Mutating a minibinder against bacterial very short patch repair endonuclease

The target is bacterial very short patch repair endonuclease: MADVHSKETRSYNMSRIRSKDTKPELLVRKFLHKNGFRYRLHVKDMPGKPDIVLPKYKTVIFIHGCFWHGHEGCKKAALPETRREWWETKINYNNKNDVNVEALLKAAGWNIITIWQCDMKKSLLENTFNNLLENLRQIS

The starting minibinder is: MIFEKLPRFMEAFMAGKYDEAAKVLKELIKDEDGQDEIVNMLKSFLNEKEREEFYDMFEKYILQ

Structure prediction before any mutation:
Amino acid sequence: MADVHSKETRSYNMSRIRSKDTKPELLVRKFLHKNGFRYRLHVKDMPGKPDIVLPKYKTVIFIHGCFWHGHEGCKKAALPETRREWWETKINYNNKNDVNVEALLKAAGWNIITIWQCDMKKSLLENTFNNLLENLRQIS
Amino acid sequence: MIFEKLPRFMEAFMAGKYDEAAKVLKELIKDEDGQDEIVNMLKSFLNEKEREEFYDMFEKYILQ
């Protein structure tokens, strides 16, 4: 039987993993709310299950983890030298899925905004949010 | 470094070495950045079967 600290730690971590909103997701949603944008989460049956949907603007927002989506030129997306080919295959497969998802969404008339997680760091956050606002205002 | 641990975790997990994968995972999820990377993996990198495998491993080797 696990001690109290171990049990509480495992329970806390499982709850956070299963239902966790990532910090970048929370920041983007707070920003949209502050600026008067209505958005929906967990919209059923959309290609790629976009992180945020803005129906009024026919726009979806993806907030991409740089490693898992293979952000080109990004330090956080650097692959290990060991088993490099295996990793390249896995990342390329995920990138092909991203391309297909975007094509399906565009064919259905959706505008797509992609925010890379590395662009959500504190020093870049103002620029990232200014670009987000510019994109959304140009759509409307 | 989180970037060294993510590949180590994934390689062990995909090879079915769940006790090794769990050890790395425990280190990764000690902080919010590691937790977020695992969440990102689950939502956008793993397929449905692999996600279920992850949760089974988590329950068996981390919660148990």

Nothing here was measured; every structure and every effect on binding is a model's prediction.

1. The predicted change in binding for p.Phe45Met with p.Tyr55Leu is a large decrease. Binder Phe45, on helix 3, lies against target Trp68, Lys90, Ile91 and Asn94. Methionine no longer reaches Ile91, and its neighbour Ser44 loses hydrogen bonds to target His69 and Asn94. On helix 4, Leu55 trades target Arg18 for Arg10. Either mutation could be responsible, and the starting design remains the baseline, the best design so far, on which the next mutant is built.

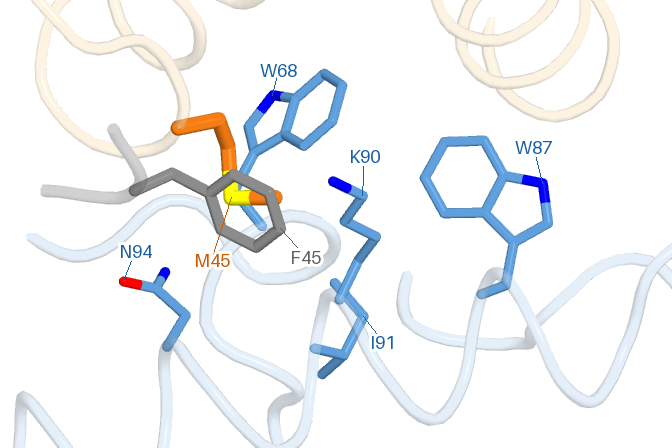
Binder p.Phe45Met beside target Trp68, Lys90, Ile91 and Asn94, with the old side chain gray, the new one orange and target residues blue. Dashes in these pictures mark polar contacts in a single prediction; the discussion ignores those that don't recur across predictions.

2. When you put p.Phe3His and p.Leu63Glu into the binder, predicted affinity falls. Binder His3 lets go of target Lys76. Binder Glu63 still touches target Arg10, but without leucine's backbone hydrogen bond to it or its contact with target Met14, a greasy partner that probably suits a carboxylate poorly. Neither mutation is kept.

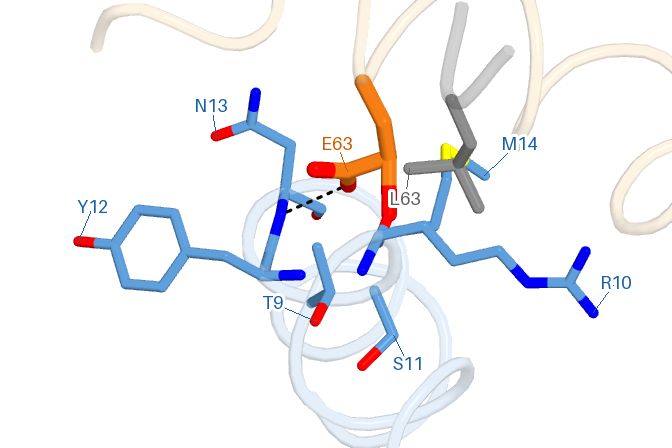
Binder p.Leu63Glu with target Arg10 and Met14.

3. Against the baseline, combining p.Met10Trp, p.Lys43His and p.Phe58Val sharply lowers modelled affinity. Binder Trp10 meets target Trp68, Trp86 and Trp87 just as methionine does, while the smaller Val58 loses target Asn13. The likelier problem is binder position 43, where a short, mostly neutral histidine gives up lysine's salt bridges to target Glu25 and Asp51. The baseline stands.

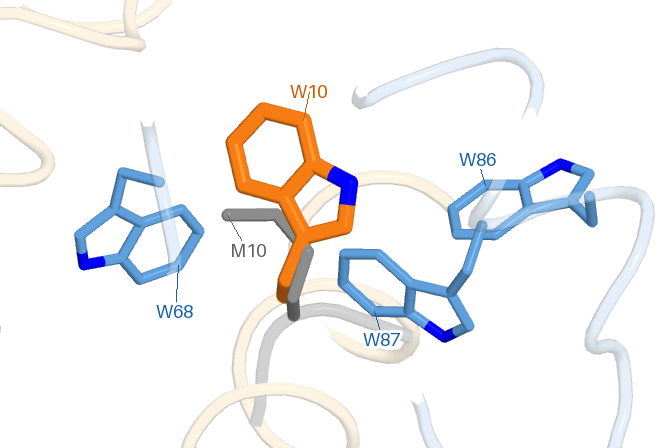
Binder p.Met10Trp with target Trp68, Trp86 and Trp87.

4. The computed affinity of the p.Phe45Ser, p.Glu50Gly and p.Leu63Lys mutant comes out far behind the baseline. Binder Ser45 keeps target Trp68 and makes a backbone hydrogen bond to Lys90, but leaves Ile91 and Asn94. Binder Lys63 has no lasting contact where leucine holds target Arg10 and Met14. Binder Glu50 only grazes target Lys90, though glycine there may loosen helix 4. All three are dropped.

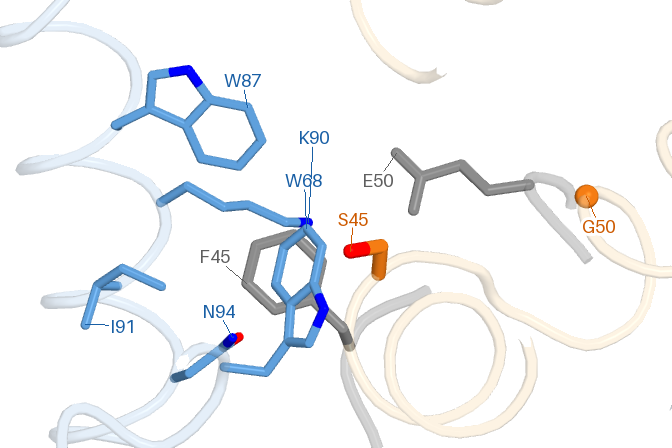
Binder p.Phe45Ser and p.Glu50Gly with target Trp68, Lys90, Ile91 and Asn94.

5. For p.Glu37Asp with p.Lys43Ser, the prediction is a large decrease in binding. Binder Glu37 hydrogen-bonds to target Trp68, whereas aspartate, a methylene shorter, merely brushes target Arg18 and Ser19 in a shifted pose. Binder Ser43 also forfeits the bridges to target Glu25 and Asp51. These polar links may hold helix 3 in register, and the baseline retains them.

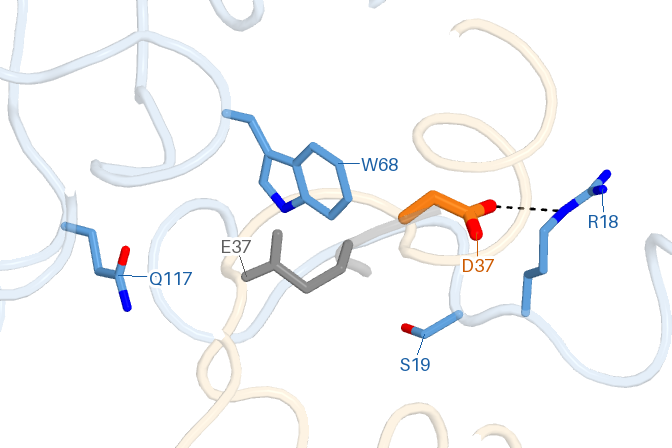
Binder p.Glu37Asp with target Arg18, Ser19, Trp68 and Gln117.

6. Put p.Gln35Asp and p.Ile62Asp into the binder and expected affinity falls steeply. In the baseline, binder Gln35 rests on target Ile17 and Lys20, and binder Ile62 just reaches target Arg10. The mutant cannot be placed reliably, so its contacts offer no explanation, and it is discarded.

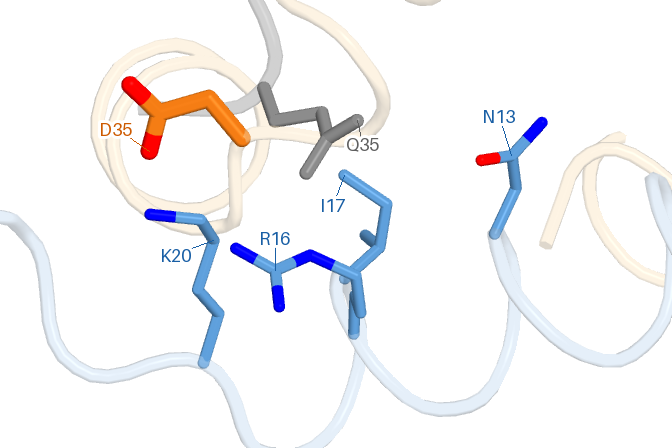
Binder p.Gln35Asp, laid onto the baseline pose, with target Asn13, Arg16, Ile17 and Lys20.

7. Relative to the baseline, the set p.Met14Ala, p.Glu32Gly and p.Phe45Tyr greatly lowers predicted affinity. It removes the binder side chains that touch target Trp86 and pair with target Lys20, and adds a hydroxyl to the ring beside target Ile91. Again the pose is too uncertain to show what matters, and nothing carries forward.

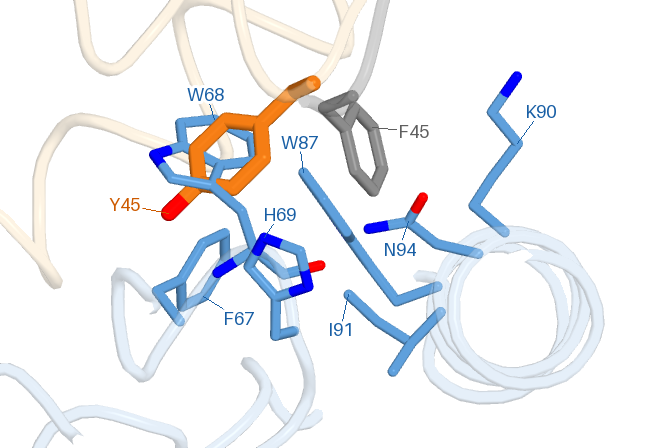
Binder p.Phe45Tyr, laid onto the baseline pose, with target Trp68, Lys90, Ile91 and Asn94.

8. The modelled affinity of the p.Leu6Ala and p.Met10Tyr mutant, set against the baseline, comes out ahead. On binder helix 1, Ala6 keeps target Trp68 but releases Phe67, while Tyr10 keeps target Trp86 and Trp87 but releases Trp68. Further off, binder Gln35 gains a hydrogen bond to target Asn13 and binder Asp36 a salt bridge to target Arg16, although binder Glu32 loses target Lys20. Perhaps a small residue one turn from the new ring lets the binder settle differently, but neither mutation is isolated. This becomes the baseline.

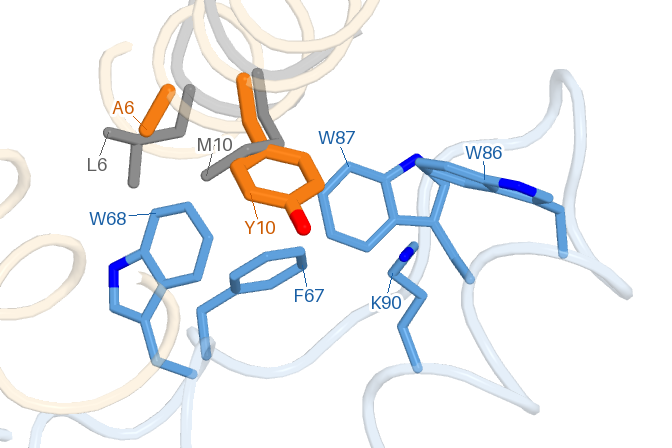
Binder p.Leu6Ala and p.Met10Tyr with target Phe67, Trp68, Trp86 and Trp87.

9. The computed change in binding for p.Asp36His, p.Lys43Gln and p.Arg51Trp is a large decrease. Binder Trp51 replaces a positive charge near target Lys20 and Lys49 and finds target Met14, Ile17 and Arg18. But the binder moves, and the salt bridges from its Asp36 to target Arg16 and its Lys43 to target Glu25 and Asp51 disappear. New packing apparently cannot repay those charge pairs, and the baseline is unchanged.

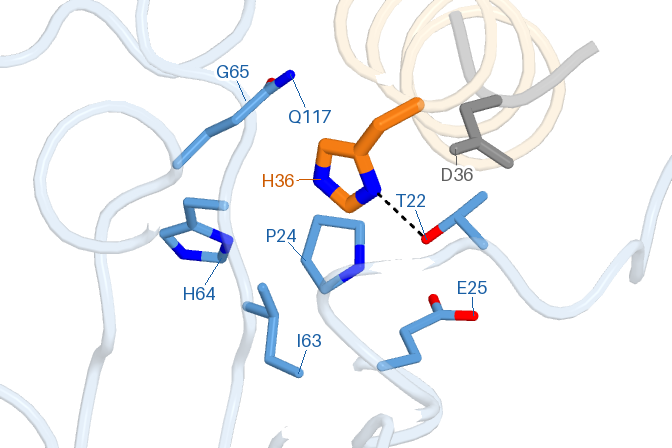
Binder p.Asp36His with target Thr22, Pro24, Ile63 and Gln117.

10. When p.Asp36His goes in with p.Leu42His, predicted affinity falls a long way. Binder His42 sits more firmly on target Ile17 and Lys20 than leucine does. Binder His36 touches target Thr22 and Pro24, but lacks aspartate's bridge to Arg16 and hydrogen bond to the Lys23 backbone. Together with mutant 9, this suggests that the carboxylate matters. Both mutations are set aside.

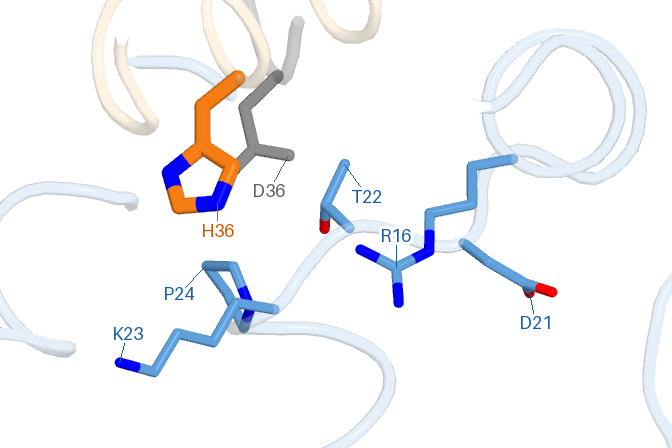
Binder p.Asp36His with target Arg16, Thr22, Lys23 and Pro24.

11. Pairing p.Phe3Leu with p.Glu11Ala keeps modelled affinity roughly at baseline. Binder Leu3 makes fuller contact with target Lys76, while Ala11 gives up glutamate's packing on target Trp86 and Trp87 and its hydrogen bond to Trp87. Either those contacts are worth little or leucine compensates. The pair is not adopted.

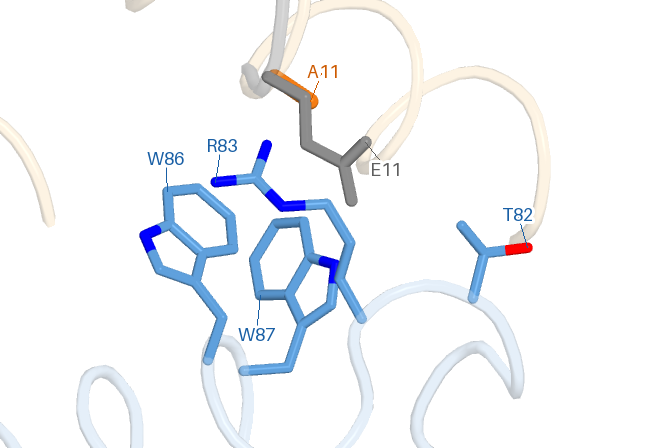
Binder p.Glu11Ala with target Arg83, Trp86 and Trp87.

12. The expected affinity of the p.Gln35Ala and p.Leu42Ser mutant comes out about even with the baseline. Binder Ala35 loses glutamine's hydrogen bonds to target Asn13 and Arg16 but nestles against Asn13 and Ile17, and binder Asp31 gains a backbone hydrogen bond to that asparagine. Binder Ser42 loses only glancing contacts. Gains and losses plausibly cancel, and the baseline stays.

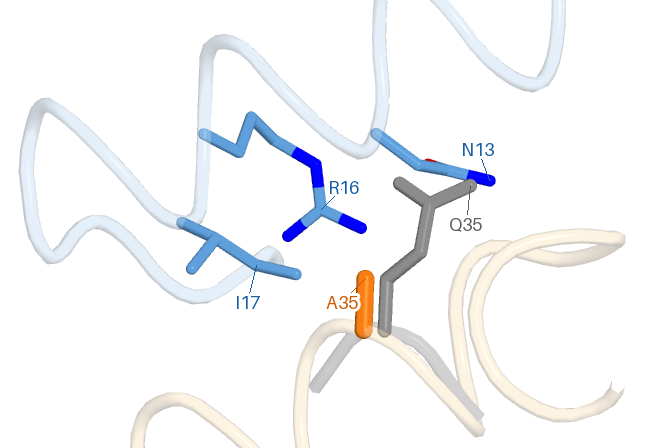
Binder p.Gln35Ala with target Asn13, Arg16 and Ile17.

13. For p.Ala6Trp, p.Asn40Ile and p.Lys43Asp, the predicted change in binding is a large decrease. Binder position 6 moves from target Trp68 to Trp86 and Trp87, seemingly crowding out binder Glu11, which loses both. Binder Ile40 exchanges target Gly65 for Thr22. Binder Asp43 pairs with target Lys20, but the reversed charge abandons target Glu25 and Asp51. None is retained.

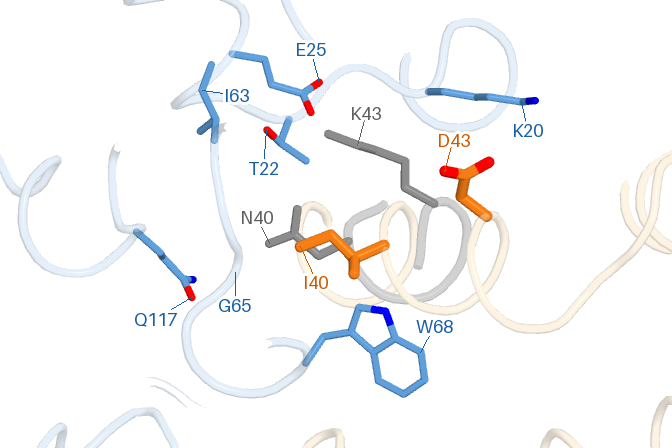
Binder p.Asn40Ile and p.Lys43Asp with target Lys20, Thr22, Glu25 and Trp68.

14. When you put p.Pro7Ala and p.Asn40Phe into the binder, computed affinity rises. Binder Asn40 touches only target Gly65 and Trp68; phenylalanine keeps these and extends to target Thr22, Ile63, His64 and Gln117, apparently filling an underused hollow. Binder Ala7 keeps target Phe67 and Trp87, loses Pro80, and may relax helix 1, whose Phe3 now reaches target Phe67, Lys75 and Ala78. Either mutation could contribute, and both enter the baseline.

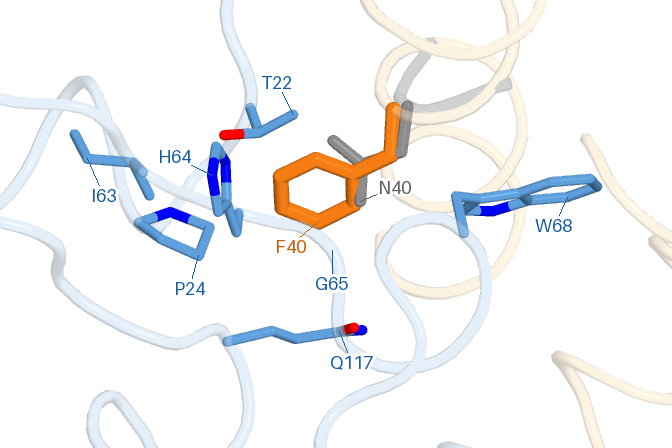
Binder p.Asn40Phe with target Thr22, Ile63, His64, Gly65, Trp68 and Gln117.

15. Against this baseline, adding p.Phe3Gln, p.Ala15Asp and p.Gln35Thr raises predicted affinity. Binder Asp15 forms a salt bridge to target Arg83 where alanine has no stable contact. Binder Thr35 lies against target Asn13, Arg16 and Ile17, whereas glutamine by now only skims Arg16, and binder Asp33 picks up target Lys23. Binder Gln3 keeps target Phe67 and Lys76 but sheds Lys75 and Ala78. Better charge matching is a plausible reason, though the effects cannot be separated. All three carry forward.

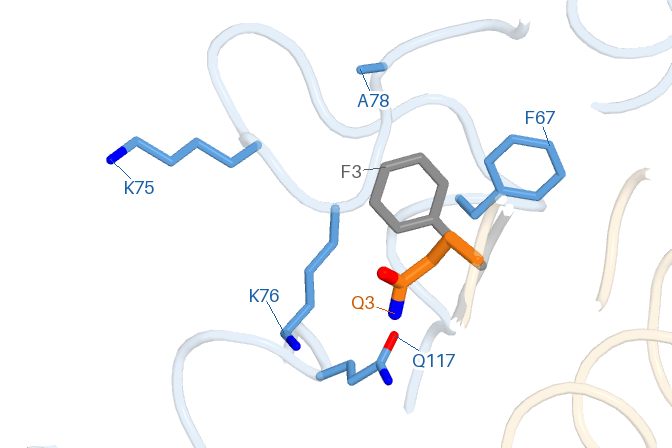
Binder p.Phe3Gln with target Phe67, Lys75, Lys76 and Ala78.

16. The modelled affinity of the p.Gln3Lys and p.Phe45Met mutant comes out behind the baseline. Binder Lys3 keeps glutamine's partners and adds a hydrogen bond to the backbone of target Ala78. Binder Met45, however, holds only target Trp68, losing Trp87, Lys90, Ile91 and Asn94, and binder Ser44 again loses its hydrogen bond to target His69. A flexible thioether seems a poor substitute for the broad ring, and the mutant is dropped.

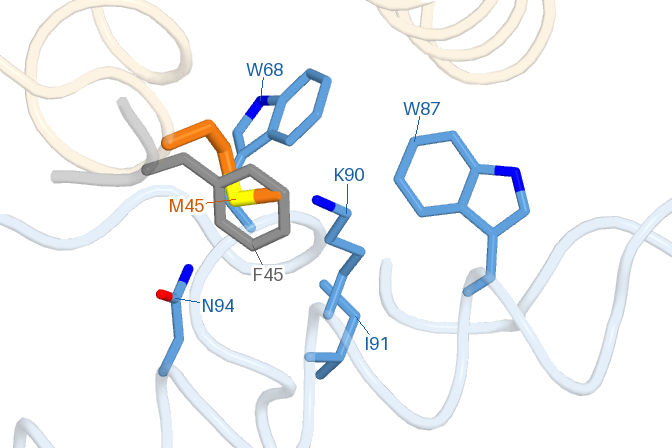
Binder p.Phe45Met with target Trp68, Trp87, Lys90, Ile91 and Asn94.

The best design is mutant 15, predicted to bind far better than the start and modelled with a confident interface. It carries p.Phe3Gln, p.Leu6Ala, p.Pro7Ala, p.Met10Tyr, p.Ala15Asp, p.Gln35Thr and p.Asn40Phe.

Its sequence is: MIQEKAARFYEAFMDGKYDEAAKVLKELIKDEDGTDEIVFMLKSFLNEKEREEFYDMFEKYILQ

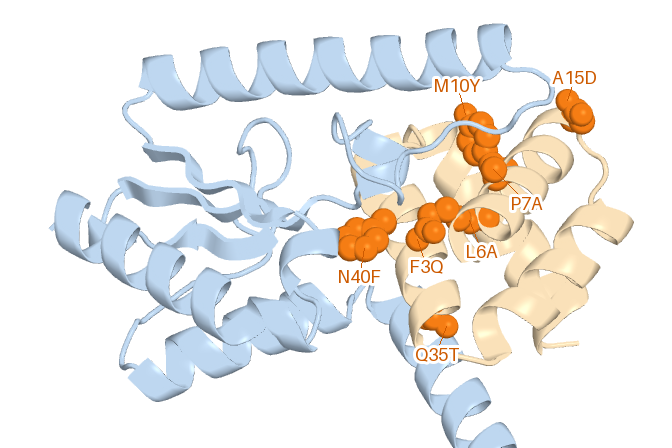
The whole final complex, with the target pale blue, the binder pale orange and side chains that differ from the start as orange spheres.

The predictions favour an interface carried by binder helix 3, although every mutation comes with others, so each preference is an inference. Phenylalanine suits binder positions 40 and 45, both against target Trp68, with the first reaching target Ile63 and the second Ile91. Around them, the favoured polar residues are binder Asp36 for target Arg16 and the Lys23 backbone, binder Glu37 for hydrogen bonds to target Trp68 and Gln117, and binder Lys43 for target Glu25 and Asp51.

On binder helix 1, the predictions favour small side chains at 6 and 7, tyrosine at 10 against the target's tryptophans, and an acid at 15 facing target Arg83. Binder positions 3 and 35 look more permissive, with glutamine and threonine in the best design. They argue against replacing binder Lys43 or Phe45, since every mutant that does so loses predicted affinity. The same caution applies, on thinner evidence, to histidine at binder position 36, a shorter acid at 37, tryptophan at 6, or a charge in place of binder Leu63 beside target Met14.